User: My target is the UPF0102 protein NCTC11923_02279 from Actinomyces, or possibly one domain of it.

Target: MEACSPRNSGDRAHEKDRDKDAVGRRGEDLAAAYLGDIGWHVLERNWRPGQGLRGELDIVALEARDTGPGTLVIVEVKTRSSLRLGPPSAGIDARKLARLRALAGAWTTTREVRHGGLRIDVISILLRSGAPALLRHHRGVGL

Starting minibinder, 64 residues: MSDDVDEDDEVLVRRAGRRRWMTVRELRALGARVIRDPDGVPVLVLPPDADESFDYAAPLRRRR

Structure prediction before any mutation:
Amino acid sequence: MEACSPRNSGDRAHEKDRDKDAVGRRGEDLAAAYLGDIGWHVLERNWRPGQGLRGELDIVALEARDTGPGTLVIVEVKTRSSLRLGPPSAGIDARKLARLRALAGAWTTTREVRHGGLRIDVISILLRSGAPALLRHHRGVGL
Amino acid sequence: MSDDVDEDDEVLVRRAGRRRWMTVRELRALGARVIRDPDGVPVLVLPPDADESFDYAAPLRRRR
Repeated sequence: MEACSPRNSGDRAHEKDRDKDAVGRRGEDLAAAYLGDIGWHVLERNWRPGQGLRGELDIVALEARDTGPGTLVIVEVKTRSSLRLGPPSAGIDARKLARLRALAGAWTTTREVRHGGLRIDVISILLRSGAPALLRHHRGVGL
Repeated sequence: MSDDVDEDDEVLVRRAGRRRWMTVRELRALGARVIRDPDGVPVLVLPPDADESFDYAAPLRRRR
């Protein structure tokens, strides 16, 4: 019945958010390094449209070819530092796929990059303490 | 030199629906690669297989 007093909205979770951000940033850095190692060109990271659409693209990359335009690849990066929540999954549900495709369309509207097609990939990363990280590249998810 | 990945290190992976331990050496024979990030830290790139054959799991180091 009575109106609540204004609450002190602080940033109480900033320290936890920093830990999650660091894990995600580490995973994205590893993914970008991997893509460079296999000869792809990373064109964008953590891109958000200016308005209209929700979400972001983790990595936009161009898989170069010897002849013709390369393939534009939207790379979703999934990073875990523990398997207590289960192994990272390569899957992307249909709703997320549709969003990624819409975001990719928006991206290409604002950039003038020649490409011969669009693909969505997943890079799954498990960060391990005292051991090399594990990386798996799942090509062509949702096709 | 001690900055190489231990080829006998074991990684628990899911292959053909079953979980099993495989050494780095065995994974390299199936196409796994080691790369290094900008800080020189090694990363094991699992074989480029599009199916669930190389779905990885927690590294449960067993003791003997």

What is the site like?

Advisor: It is a strand edge flanked by a helix and loops. All structures and mutation effects here are inferred from computed predictions, not measured.

The binder's fourth strand pairs with that edge, L44 and L46 making backbone hydrogen bonds to the target's A133–L135 stretch. Binder I35, V43 and V45 cover the target helix around L30 and Y34, and binder R33 forms a salt bridge with target D37. Binder Y56 nestles among target P88, S124, L126, L134 and R136. Each step mutates the parent, the best design so far.

User: After P42L, how well does this binder bind?

Advisor: Far less well, by prediction. Leucine keeps this strand position's contact with target P132 and adds a backbone hydrogen bond to target A133, but the binder shifts and its V11 leaves target L134. Proline's rigid ring may help place the strand.

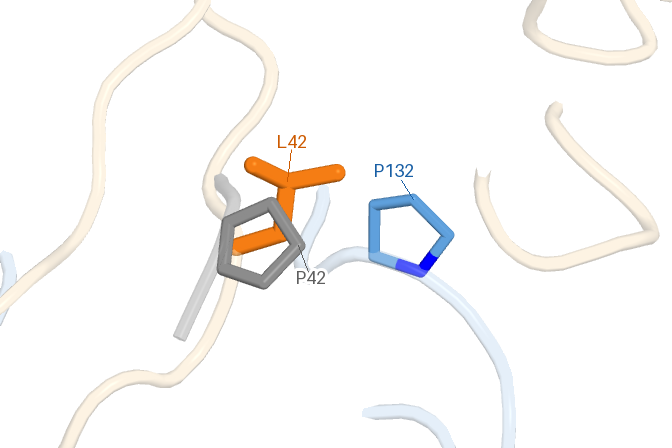
P42L beside target P132, with the old side chain gray, the new one orange and target residues blue. In every panel, a dashed line is a polar contact in that particular model; the text counts only contacts that most of the models share.

User: Would P42L, L44V and A58P together leave binding unaffected?

Advisor: No, predicted binding drops sharply. The shorter V44 keeps its backbone hydrogen bonds but loses target L134, which binder V11 also leaves, while P58 only grazes target R128. Thinner hydrophobic cover may contribute, though P42L is already costly alone.

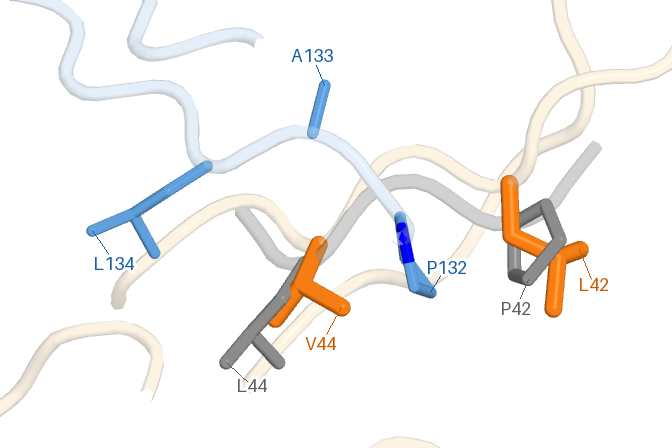
L44V and P42L with target P132, A133 and L134.

User: Is the D55G, A58K variant stronger or weaker than the parent?

Advisor: Neither: it is predicted to be about on par, so the parent stays. Binder position 55 brushes target R136 before and after, and K58 just reaches target L83. These loop positions appear to contribute little here.

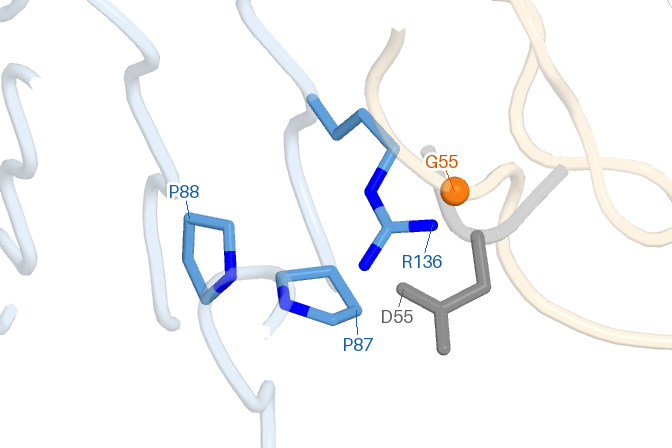
D55G near target P87, P88 and R136.

User: Is L44V alone a gain, a loss or neutral?

Advisor: A large predicted loss. Binder L44 lies against target L134, and with valine no reliable binding arrangement emerges. This parent may need leucine's reach, but there are no trustworthy new contacts to compare.

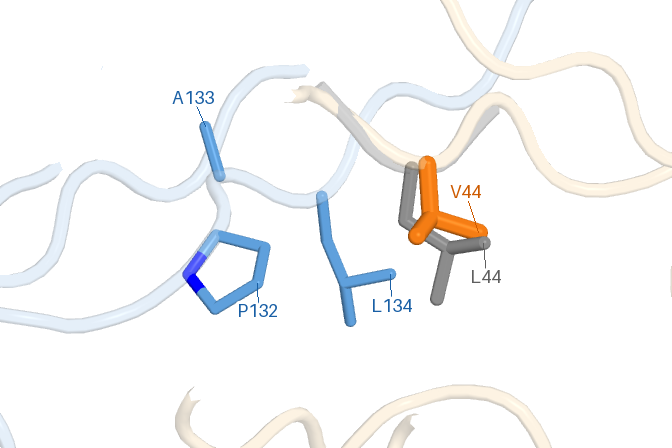
L44V with target P132, A133 and L134.

User: How does the binder fare after A16G, P47E and Y56V?

Advisor: It is expected to bind less well. Binder loop positions 16 and 47 make no lasting contact either way. Y56 fills a broad niche and hydrogen-bonds to the backbone of target S124 and I125, whereas the small, nonpolar valine retains only target L134. That is a plausible cause, though not an isolated one.

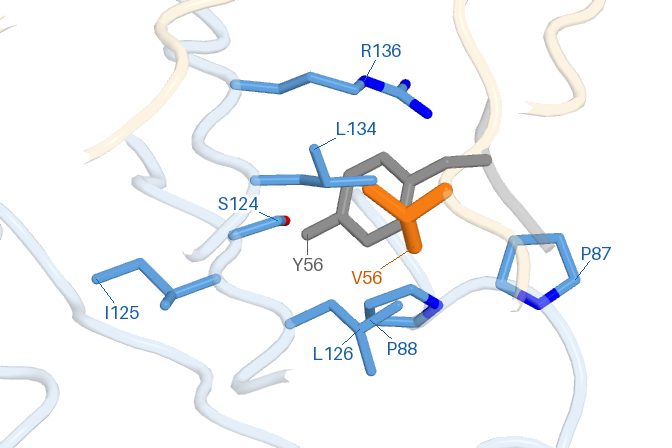
Y56V among target P88, S124, I125, L126, L134 and R136.

User: Is binding unchanged by V45H and F54E?

Advisor: No, modelled binding falls steeply. Binder V45 rests on target Y34 and L135, and the backbone of loop residue F54 bonds to target R136. With both made polar, no dependable complex is predicted, so neither can be singled out.

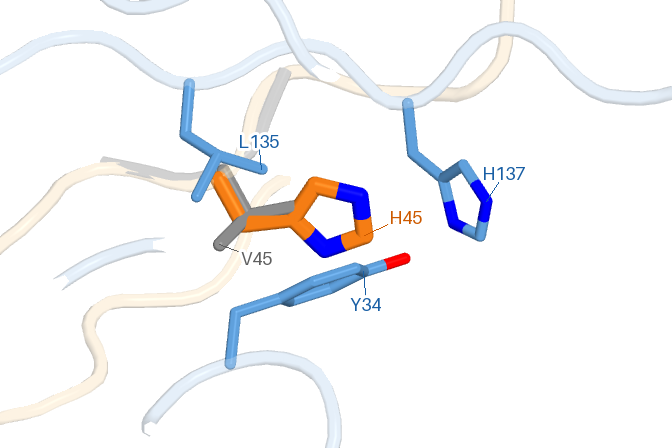
V45H with target Y34, L135 and H137.

User: Do A32I, L44V and Y56V make a stronger or weaker binder?

Advisor: Stronger, by prediction, and this becomes the parent. The binder settles differently, with V44 and V56 both against target P132 and L134. Binder P42 gains a backbone hydrogen bond to target A133, and binder P59 meets target G130. I32, in a loop, has no steady target partner.

Both valines appear in earlier losing variants. Together they may permit a fit that neither allows separately, although A32I could contribute indirectly.

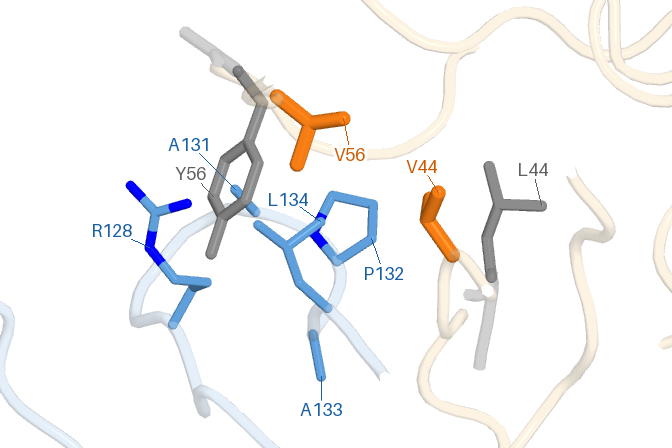
Y56V and L44V near target R128, P132 and L134, with the old binder laid onto the new pose.

User: How would you label V41R, P42L and A58P together?

Advisor: A predicted loss. On the paired strand, V41 touches target R26; arginine bonds to the backbone of target R128 but brings a like charge near R26. L42 keeps proline's contacts, P58 settles against target G130 and A131, and binder V44 loses target P132. No single cause is isolated.

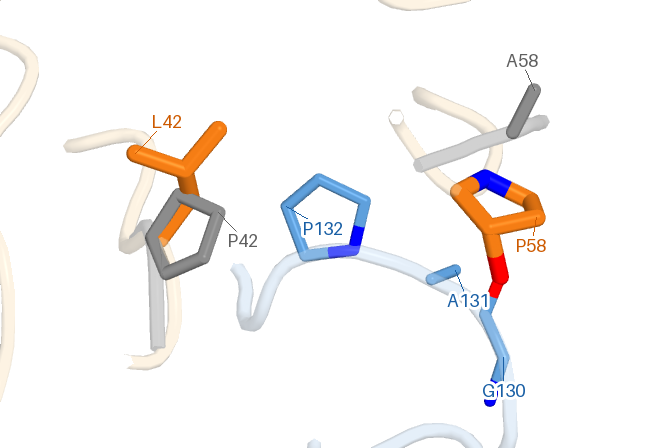
P42L and A58P with target G130, A131 and P132.

User: After I35T, how well does it bind?

Advisor: Better, the predictions say, so I35T is carried forward. Isoleucine on the third strand covers target Y34 and D37, while the smaller, polar threonine makes no lasting contact. Binder M1 now lies on target A33, Y34 and D37, although contacts with target L30 and L135 thin out. Threonine may make room for the methionine.

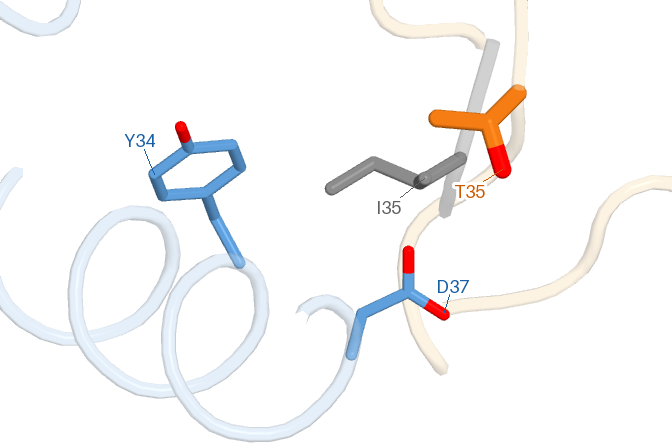
I35T beside target Y34 and D37.

User: Would D37R and E52F leave binding as it is?

Advisor: No, computed binding drops a long way. Binder R37 presses on target L30, which the aspartate only skims, but F52 gives up a loop salt bridge to target R136. Binder M1 also leaves the helix. Either loss could matter.

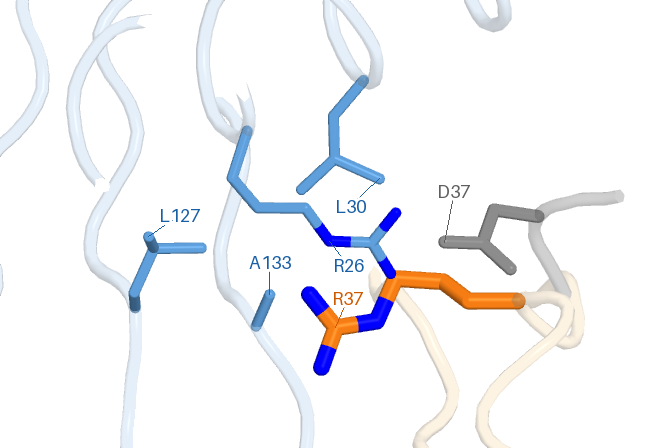
Binder D37R with target R26, L30, L127 and A133.

User: Is A57E stronger or weaker than the parent?

Advisor: Predicted to be about level, and it is not kept. Both side chains merely brush the target loop around G130 and A131, and the new charge finds no partner.

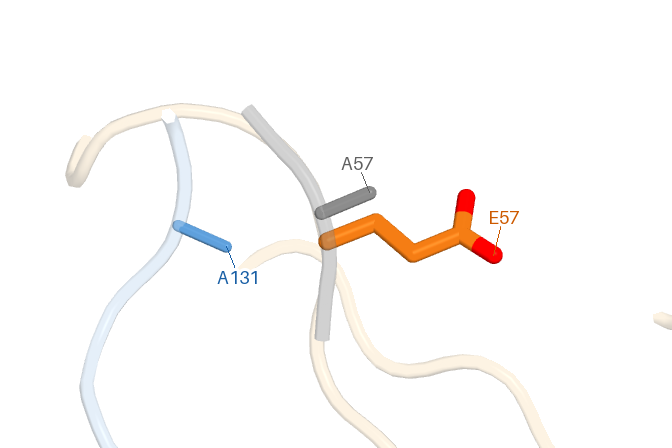
A57E near target A131.

User: Is P42L on this parent a gain, a loss or neutral?

Advisor: A predicted loss. Leucine keeps the contacts with target P132 and A133, but binder P38 leaves target A33 and binder V43 leaves target L30, which binder D37 picks up. Proline may matter through how it positions its neighbours.

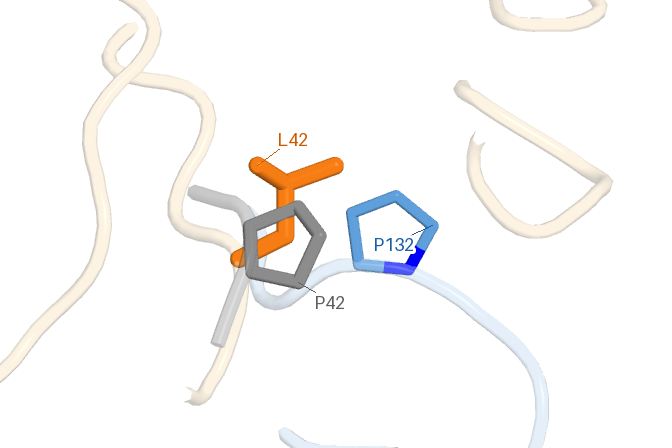
P42L beside target P132.

User: How does it bind after P42Q, V44L and V56Y?

Advisor: Much less well, by prediction. Q42 keeps proline's contacts, L44 adds target P132, and Y56 trades P132 for target L134. Meanwhile binder M1 comes off the helix, so the larger residues may disturb the overall fit.

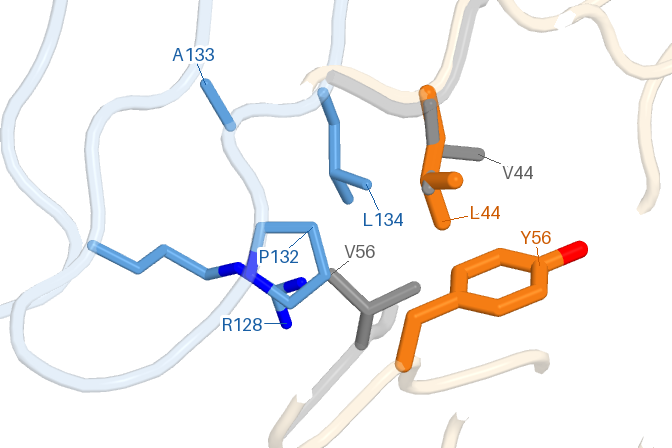
V44L and V56Y with target R128, P132, A133 and L134.

User: Is binding unaffected by P42W, V56Y and P59A?

Advisor: No, it is expected to fall sharply. W42 still meets target P132, but Y56 loses valine's contacts with target R128 and P132, which pass to binder A57. A59 gives up target G130, and binder M1 and P38 each lose a helix contact. The cost cannot be assigned to one mutation.

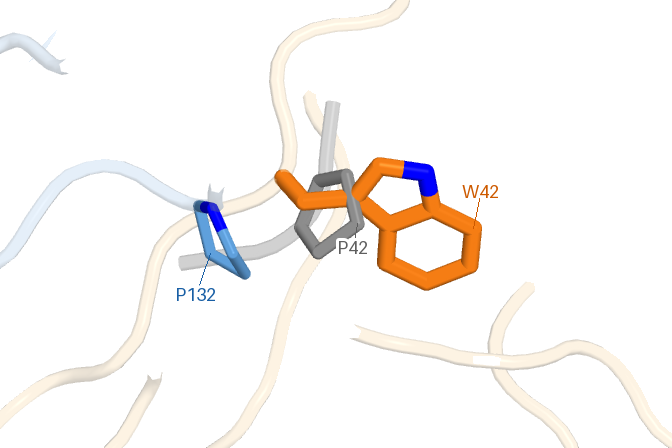
P42W beside target P132.

User: Do M1W, S2R and E52D strengthen or weaken it?

Advisor: They weaken predicted binding. Tryptophan adds target L30 to methionine's helix contacts, while binder V43 loses L30 and R2 finds no partner. The shorter D52 has a backbone hydrogen bond to target R136 in place of the salt bridge. Broader cover at position 1 is not enough in this combination.

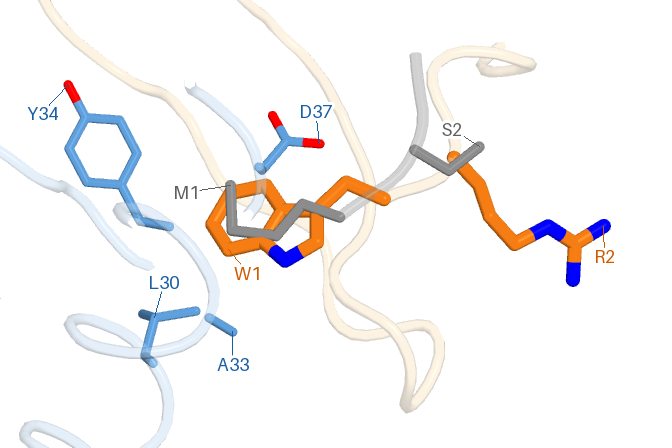
M1W and S2R with target L30, A33, Y34 and D37.

User: What label fits V44L, V56Y and A57S?

Advisor: A computed loss. L44 adds target P132, Y56 shifts from P132 to target L134, and S57 grazes target R128 instead of G130 and A131. The contacts show no clear cause, but both steps restoring leucine and tyrosine together lose, suggesting this arrangement prefers the valines.

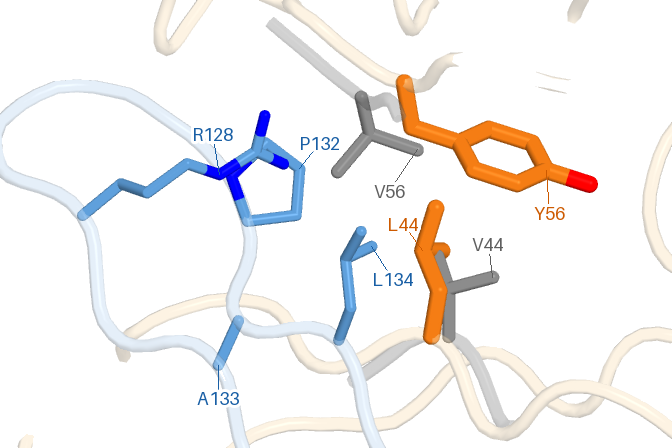
V44L and V56Y near target R128, P132, A133 and L134.

User: After V34I, how well does it bind?

Advisor: Far less well, by prediction. Neither residue at this third-strand position holds a target contact, yet binder M1 loses target Y34 while binder D37 gains target L30. The extra bulk may alter the binder's own packing; the contacts hardly explain so large an effect.

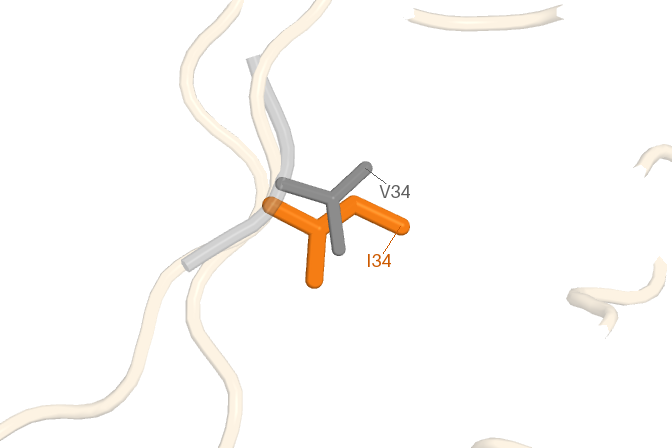
V34I, with no target residue close enough to be drawn.

User: Would P42I and V43L leave binding unaffected?

Advisor: Yes, predicted binding is essentially the same, and the parent stays. I42 keeps proline's contacts, and L43 swaps target L30 for L135. Binder D37 and V41 take up L30, perhaps offsetting helix contacts lost by binder M1 and P38. Proline is thus replaceable in at least this combination.

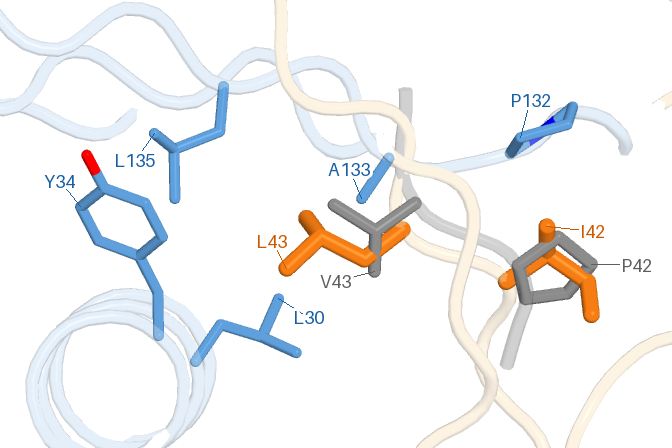
V43L and P42I with target L30, Y34, P132, A133 and L135.

User: Is the V41R, E52P variant stronger or weaker?

Advisor: Stronger, by prediction, and both mutations are kept. The contacts do not explain it: R41 replaces a valine with no lasting contact and nears the like-charged target R26, P52 exchanges the salt bridge for light touches on target P87 and R136, and binder V45 loses target Y34. Proline might usefully stiffen the loop, but neither mutation is tested alone.

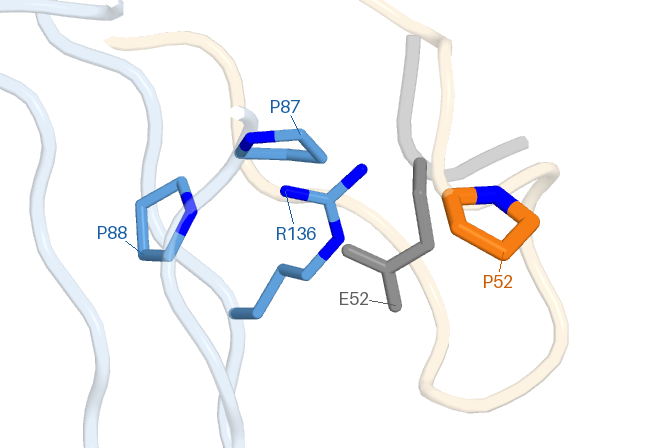
E52P near target P87, P88 and R136.

User: Which design is best overall?

Advisor: That last one, carrying A32I, I35T, V41R, L44V, E52P and Y56V. It is predicted to bind far better than the start, with a confidently modelled interface.

Final design: MSDDVDEDDEVLVRRAGRRRWMTVRELRALGIRVTRDPDGRPVVVLPPDADPSFDVAAPLRRRR

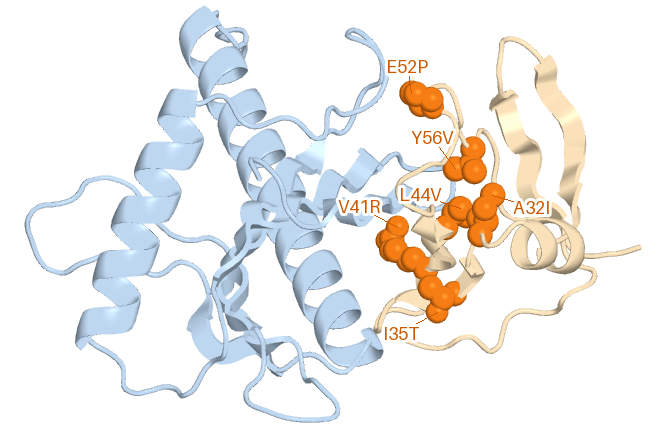
The final complex, with the target pale blue, the binder pale orange and side chains that differ from the start as orange spheres.

User: What does this target want from a binder?

Advisor: The predictions favor a strand whose positions 42, 44 and 46 hydrogen-bond to the backbone of target A133 and L135. Its side chains are nonpolar: P42 on target P132, V43 on target L30, V45 on target L135 and L46 on target L134. Compact valines at binder 44 and 56 are favored together, near target P132, though not separately.

At the target helix, they favor binder M1 lying across L30, A33, Y34 and D37, with a small threonine at binder 35 and a salt bridge from binder R33 to target D37. The binder's loop adds polar links, from D51 to target R136 and from D55 and V56 to target R128; a salt bridge from position 52 is dispensable.

They disfavor leucine at binder 42 and isoleucine at 34. With less certainty, because the mutations come in groups, they also disfavor glutamine or tryptophan at 42, polar residues at 45 and 54, D37R with E52F, and tyrosine at 56 once the valines are in place.